Mutating a nanobody against a Mesorhizobium DUF982 protein

The target is a DUF982 domain-containing protein from a Mesorhizobium species.

Target sequence: MSELILPTPMRIKPHGSDTIRDVATLRDASEILIDWRQAKRGPFYQAAREKVEAALETQRGAAEAQEAFAALCSHAGVLVR

Starting nanobody, numbered sequentially along the chain: QVQLQESGGGLVQPGGSLRLSCAASGRTSSILIMGWFRQAPGKGREFVASIRLISGRTDYTDSVKGRFTISRDNAKNTMYLQMNNLKPEDTATYYCARIPFSSRNPRDPRGAHWGQGTQVTVSS

In silico complex, binder last:
Amino acid sequence: MSELILPTPMRIKPHGSDTIRDVATLRDASEILIDWRQAKRGPFYQAAREKVEAALETQRGAAEAQEAFAALCSHAGVLVR
Amino acid sequence: QVQLQESGGGLVQPGGSLRLSCAASGRTSSILIMGWFRQAPGKGREFVASIRLISGRTDYTDSVKGRFTISRDNAKNTMYLQMNNLKPEDTATYYCARIPFSSRNPRDPRGAHWGQGTQVTVSS
């Protein structure tokens, strides 16, 4: 399976977790998106999902997908510096 | 475009075992969740098991826990269902499925992409 490496690795602390998860690839990001709470799947989630899915399919656009994923995580308050 | 091809079905006695395979071909790089559903005559398709291809996390319907094991070989783009201690109530057409990335409920058959199915018959 090919994986797209993010330009800049990210660190995510999911709500209700003591654990920080490292996100280095778009496949790592997809695991976080699959677990995203249904009630919280608003416009930021939809944008991130679309960009990540497109990047996995085309194997292009990791920077755009990371930007959308980072915006989602920042909006949700789970992005760690 | 993704194509799914099931194999491994057959006729087996109660207590027997079968191993189903599902080979994925085409644009497989975006496939993240796969699963097995089954359909007995006159009934709807019901969830059996699913697996996340990256993490390996699995989910099973209660009636197959401890008897069925889902697995994957990502290098071969193939998913497997090992079925042990088979019972007559397991008789059904078994379908391999690609479950949508954004599915609200991966156990819901709506929105899945399906293979052609393989028959499993458990009969004394």
């Amino acid at each position: 399976m090919s994986e797209l490496i993010l330009p800049t690795p990210m660190r995510i602390k999911p709500h209700g977790s003591d654990t920080i998860r490292d996100v280095a690839t778009l496949r790592d990001a997809s695991e976080i998106l699959i677990d995203w709470r249904q009630a919280k799947r608003g416009p930021f989630y939809q944008a991130a999902r679309e960009k990540v899915e497109a990047a996995l399919e085309t194997q292009r656009g990791a920077a755009e997908a990371q930007e959308a994923f980072a915006a989602l995580c920042s909006h949700a308050g789970v992005l760690v510096r | 475009q993704v194509q799914l091809q099931e194999s491994g079905g057959g006729l087996v006695q109660p207590g027997g075992s079968l191993r189903l395979s599902c080979a994925a071909s085409g644009r497989t790089s975006s496939i993240l969740i796969m699963g097995w559903f089954r359909q007995a005559p006159g009934k709807g398709r019901e969830f059996v098991a699913s697996i996340r291809l990256i993490s390996g996390r699995t989910d099973y319907t209660d009636s197959v826990k401890g008897r069925f094991t889902i697995s994957r070989d990502n290098a071969k783009n193939t998913m497997y269902l090992q079925m042990n201690n088979l019972k007559p109530e397991d008789t059904a057409t078994y379908y391999c499925a690609r479950i949508p990335f954004s599915s609200r409920n991966p156990r819901d058959p709506r929105g899945a992409h399906w293979g052609q199915g393989t028959q499993v018959t458990v009969s004394s």

All structures and binding effects here are computed predictions, so experiments might show something different.

Do the binder mutations L32->M and R104->T help or harm binding, given that L32 rests on target L56, while R104 lies against target Q38 and shares a backbone hydrogen bond with it? Neither, really, by prediction, so the starting design remains the parent. M32 lies against target R27 and S30 instead, and T104 keeps the backbone bond, which apparently does not need arginine. Binder S29 also meets target M1, and binder I31 gains a backbone hydrogen bond to target R27.

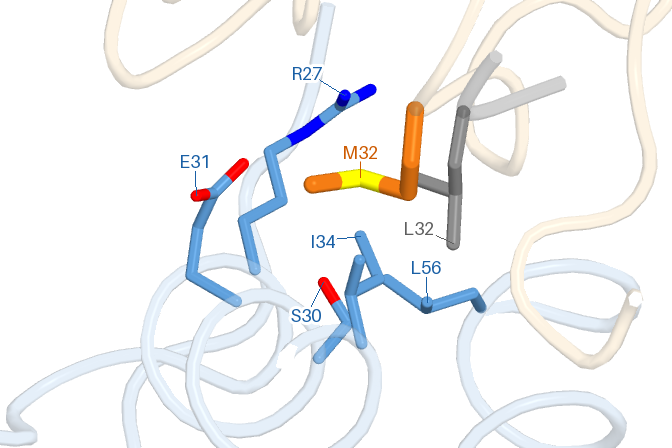
L32->M, with the old side chain gray, the new one orange, and target R27, S30, E31, I34 and L56 blue. In every panel, a dashed line is a polar contact in that particular model; only those that persist from model to model count as bonds in the text.

Binder I54 touches target R27 and E31, and binder S102 touches target R49 and has a backbone hydrogen bond to target R41. Does binding get worse or better with I54->D and S102->D? Worse, the prediction suggests, and the parent stays. The model cannot place this design reliably. Repulsion between D54 and target E31 is plausible, but neither mutation is tested alone.

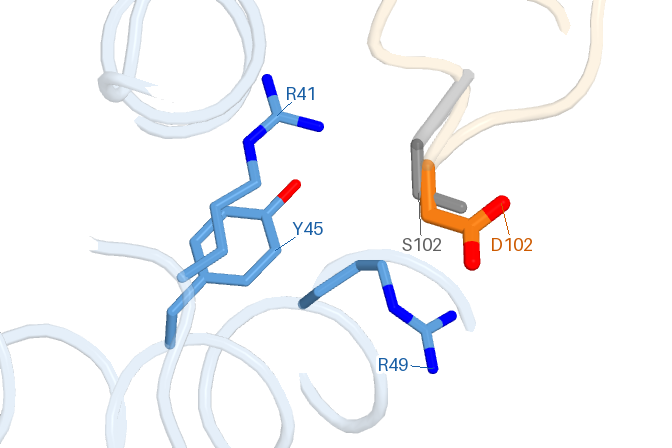
S102->D, overlaid on the parent's pose, with target R41, Y45 and R49.

How would binding shift if the binder took on S55->R, replacing a serine that hydrogen bonds to target E31? It is predicted to stay about level, so the parent is kept. R55 lies against target E31 but also approaches target R21, where repulsion between positive charges may cancel any benefit.

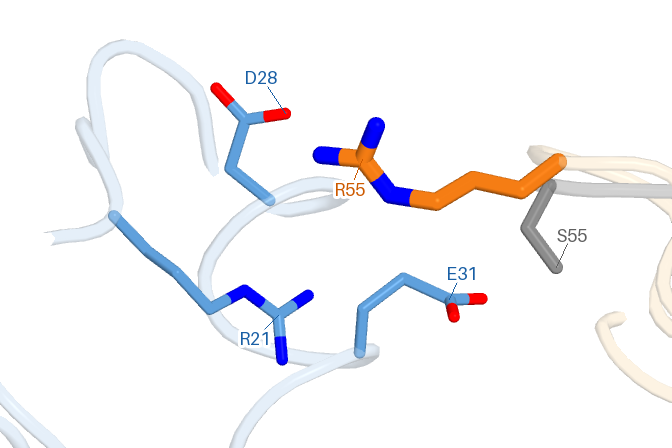
S55->R with target R21, D28 and E31.

Binder S102 touches target R49 and binder R104 touches target Q38, with backbone hydrogen bonds to target R41 and Q38 respectively. True or false: the design with S102->Y and R104->A binds less tightly than the parent? False; it is predicted to bind more tightly and becomes the parent. Both backbone bonds survive, Y102 spans target R49 and E53, and binder S30 gains a hydrogen bond to target E57. The ring may cover more of the target helix, though removing the arginine could also contribute.

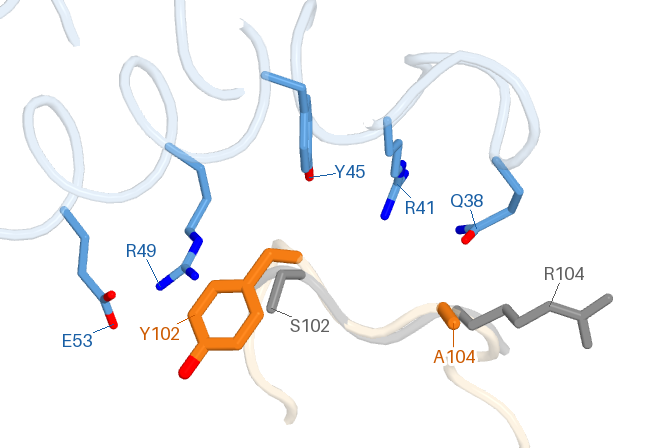
S102->Y and R104->A with target Q38, R41, Y45, R49 and E53.

Binder S30 sits against target L56 and E57, hydrogen bonding to the latter, while binder Y102 contacts target R41, R49 and E53. Do S30->R and Y102->F make this a better binder? No, a far worse one by prediction, and both are dropped. No dependable bound structure emerges, leaving it unclear whether the bulky arginine, the missing tyrosine hydroxyl or their combination is responsible.

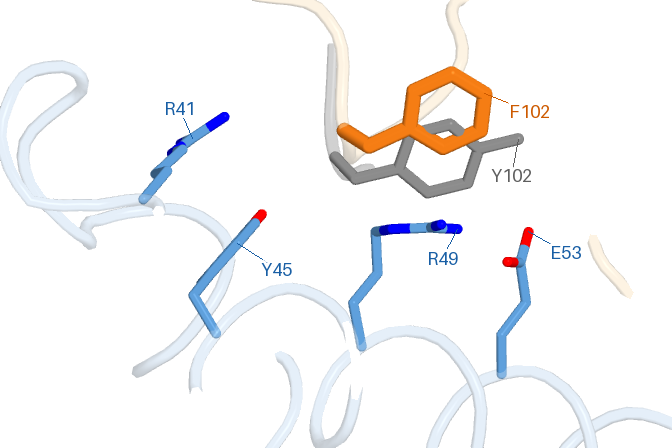
Y102->F with target R41, Y45, R49 and E53.

Binder S29 has a backbone hydrogen bond to target R27 and also bonds to the backbone of target L56, whereas binder S55 now only grazes target E31. Do S29->P and S55->P help or harm? They harm predicted binding severely, and the parent stands. The new contacts are uncertain. Proline lacks both a hydroxyl and a backbone NH, and it restricts loop shape, so it could disrupt either site.

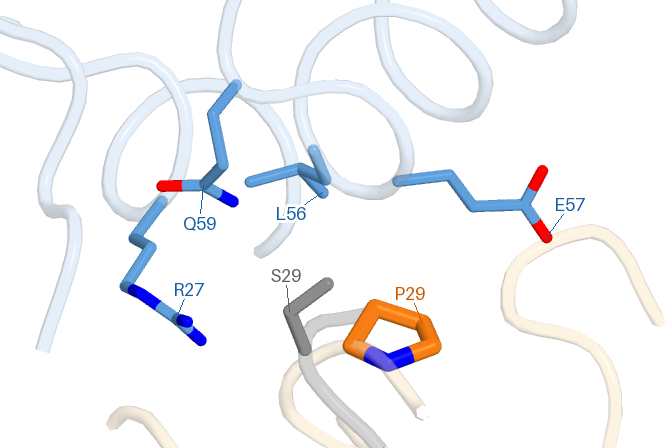
S29->P, overlaid on the parent's pose, with target R27, L56, E57 and Q59.

The binder's own R27 forms a salt bridge with target E57, and its S103 brushes target Q38 and R41. Is binding worse or better with R27->S and S103->G? Worse, the prediction says, so neither is kept. S27 hardly reaches target E57, while G103 gains a backbone hydrogen bond to target R41. The lost salt bridge may outweigh that gain, or glycine may loosen the loop.

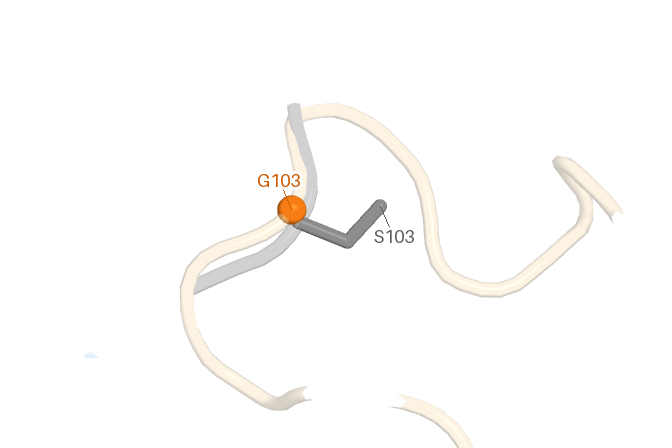
S103->G, with no target residue close enough to be drawn.

How would binding shift with S55->G alone, given that this binder serine makes only glancing contact with target E31? It is predicted to weaken greatly, and the parent is unchanged. The design has no reliable placement, and so slight an original contact does not explain the loss. Glycine's flexibility may unsettle CDR2, the binder loop that carries R52 and its salt bridges.

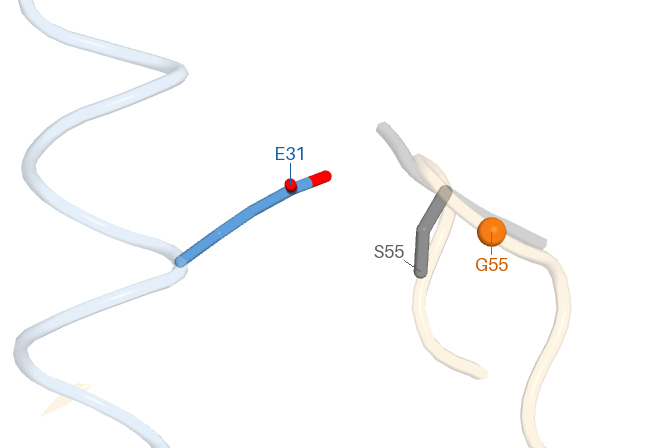
S55->G with target E31.

Binder S30 touches target L56 and hydrogen bonds to target E57, while binder S55 skims target E31. True or false: the design with S30->R and S55->V binds less tightly than the parent? True, its modelled binding is weaker, and it is set aside. R30 keeps both neighbors and forms a salt bridge with target E57, and V55 rests on target E31, but binder R98 loses its salt bridge to target E53. The new bridge may simply be too little to pay for changes elsewhere.

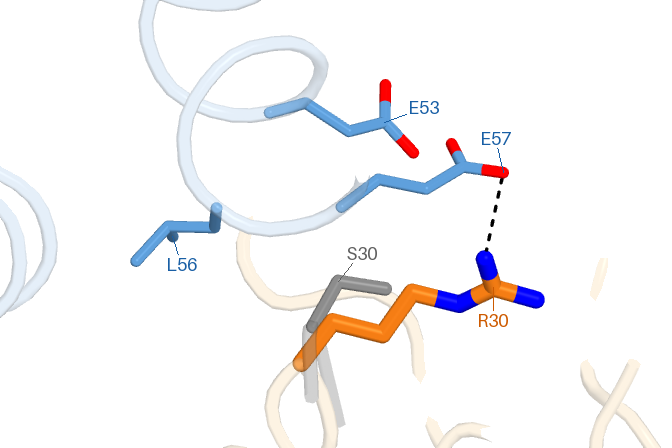
S30->R with target E53, L56 and E57.

Do L32->F and A104->F make a better binder, when L32 leans on target L56 and A104 has a backbone hydrogen bond to target Q38? No, predicted binding is far worse, and the parent stays. With no trustworthy structure the cause is a guess, but one or both sites may lack room for a rigid aromatic ring.

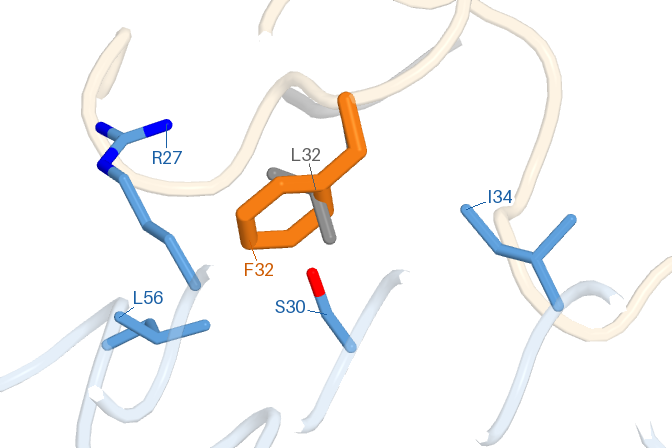
L32->F with target R27, S30, I34 and L56.

Binder I54 lies against target R27, and binder S55 just reaches target E31. Do I54->L and S55->F help or harm? They help predicted binding, and this design becomes the parent. L54 contacts target R27 and E31, and F55 also covers that glutamate. Binder Y102 gains a hydrogen bond to target E53, while binder R98 loses its salt bridge there, so that bridge seems dispensable. The two new side chains may fit well against the carbon portions of the charged target residues, though their shares cannot be separated.

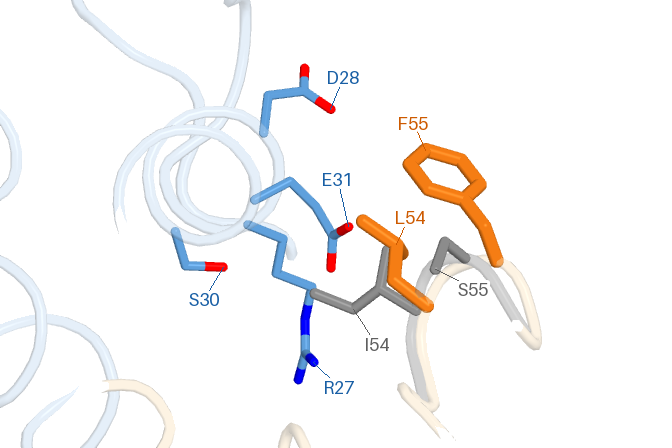
I54->L and S55->F with target R27, D28, S30 and E31.

Binder R52 forms salt bridges with target E31 and D35 and touches target I34, while binder F101 nestles among target L33, I34, R49 and E53. Does binding get worse or better with R52->K and F101->L? Far worse, by prediction, so the parent is retained. No convincing complex results. Both mutations look conservative, but lysine lacks arginine's broad bonding group and leucine covers less surface than phenylalanine, so either could weaken an anchor.

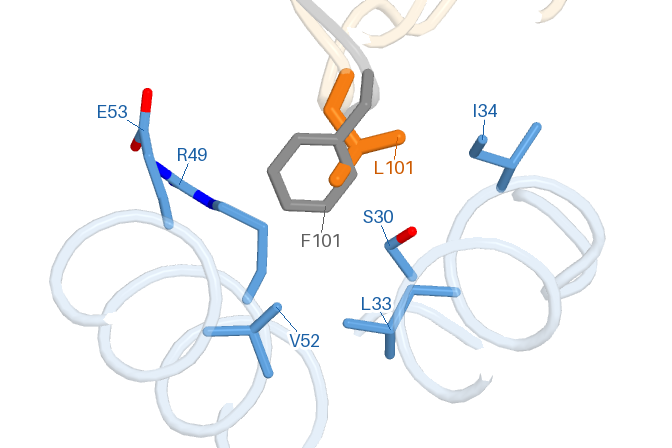
F101->L, overlaid on the parent's pose, with target S30, L33, I34, R49, V52 and E53.

How would binding shift if the binder took on I33->F and A104->Q, where I33 meets target I34 and A104 now only brushes target Q38 and R41? It is expected to weaken sharply, and neither mutation carries forward. The new contacts cannot be read with confidence. A ring might crowd target I34, although the longer side chain at binder position 104 could also be at fault.

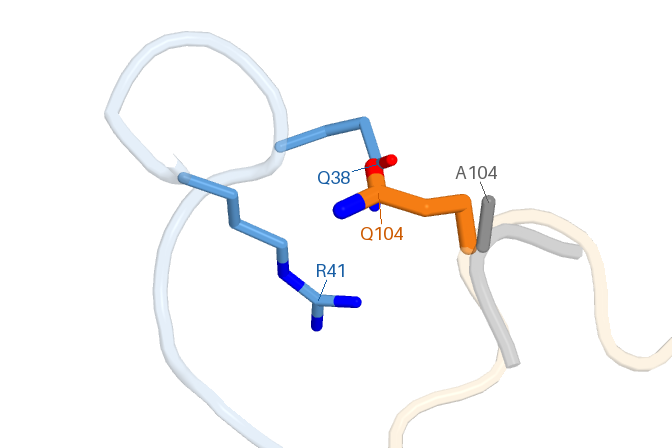
A104->Q, overlaid on the parent's pose, with target Q38 and R41.

True or false: R52->L, replacing the binder arginine that pairs with target E31 and D35 and rests on target I34, gives looser binding than the parent? True, far looser in the model, and the arginine stays. The design finds no well-defined position on the target. Leucine cannot form salt bridges, and because this mutation comes alone, it suggests that pairing with those acidic residues is central.

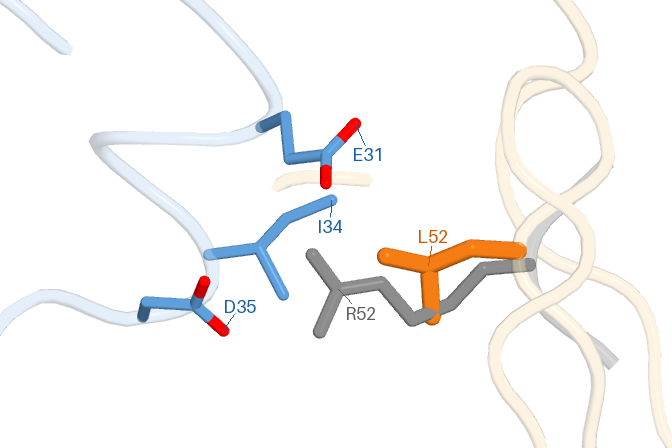
R52->L with target E31, I34 and D35.

Binder L54 lies across target R27 and E31, and binder S103 scarcely meets target R41. Do L54->Q and S103->R make a better binder? No, a much worse one is predicted, and the parent holds. There is no reliable structure to explain why. Glutamine may spoil a nonpolar contact, or the added arginine may be repelled by target R41.

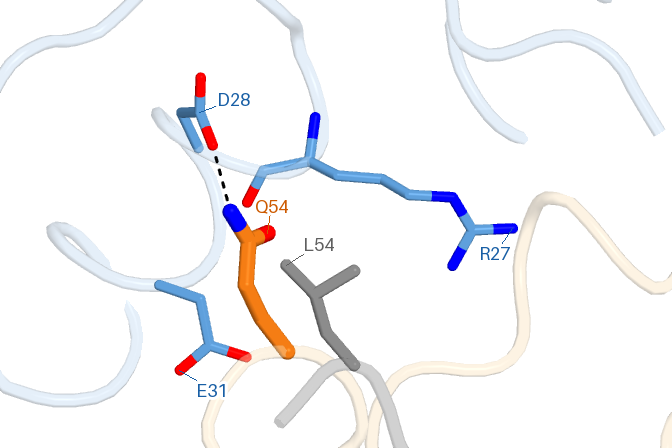
L54->Q with target R27, D28 and E31.

Does L32->I help or harm, now that this binder leucine rests on target R27? It helps predicted binding, and the design becomes the parent. I32 touches both target R27 and L56, and binder I31 gains a backbone hydrogen bond to target R27, although binder R52 now sits near the like charge of target R21. Branching closer to the backbone probably lets isoleucine fit this spot more snugly without adding bulk.

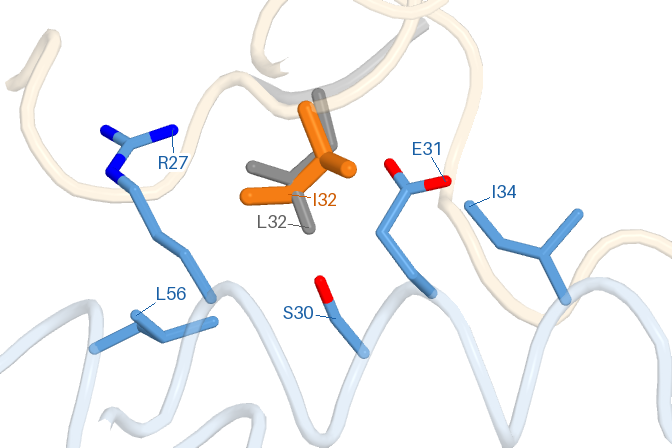
L32->I with target R27, S30, E31, I34 and L56.

Which design is best overall? It is the one carrying L32->I, I54->L, S55->F, S102->Y and R104->A. It is predicted to bind far better than the starting nanobody, with moderate confidence in the modelled interface.

Final sequence: QVQLQESGGGLVQPGGSLRLSCAASGRTSSIIIMGWFRQAPGKGREFVASIRLLFGRTDYTDSVKGRFTISRDNAKNTMYLQMNNLKPEDTATYYCARIPFYSANPRDPRGAHWGQGTQVTVSS

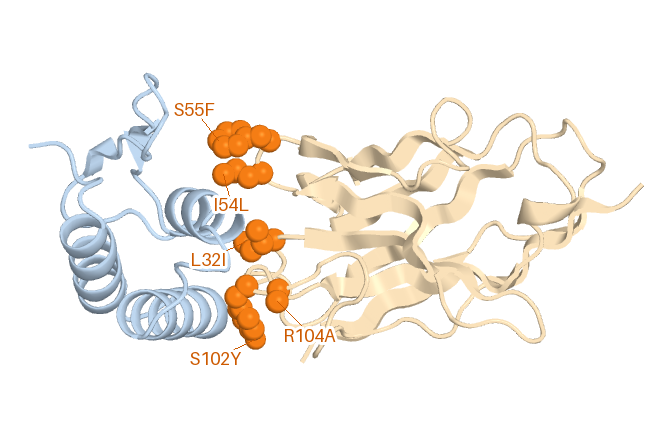
The whole final complex, with the target pale blue, the binder pale orange and the side chains that differ from the start as orange spheres.

What does this target want from a binder? In CDR2, the predictions favor arginine at position 52, pairing with target E31 and D35, together with leucine at 54 and phenylalanine at 55 over target R27 and E31. In CDR3, they favor aromatic side chains: F101 against the patch around target L33, I34 and V52, and Y102 along target R49 and E53, accompanied by a small residue at binder position 104. In CDR1, they favor isoleucines at 32 and 33, with binder R27, S29 and S30 retained near target L56 and E57.

What should be avoided? The clearest predicted losses come from leucine at binder position 52 and glycine at 55, each tested alone. Paired mutations add less certain warnings against proline at 29 or 55, arginine at 30 or 103, aromatic rings at 32 or 33, and polar or acidic side chains at 54. Overall, the predictions favor keeping the R52 salt bridges and the backbone hydrogen bonds while fitting nonpolar surface closely around them.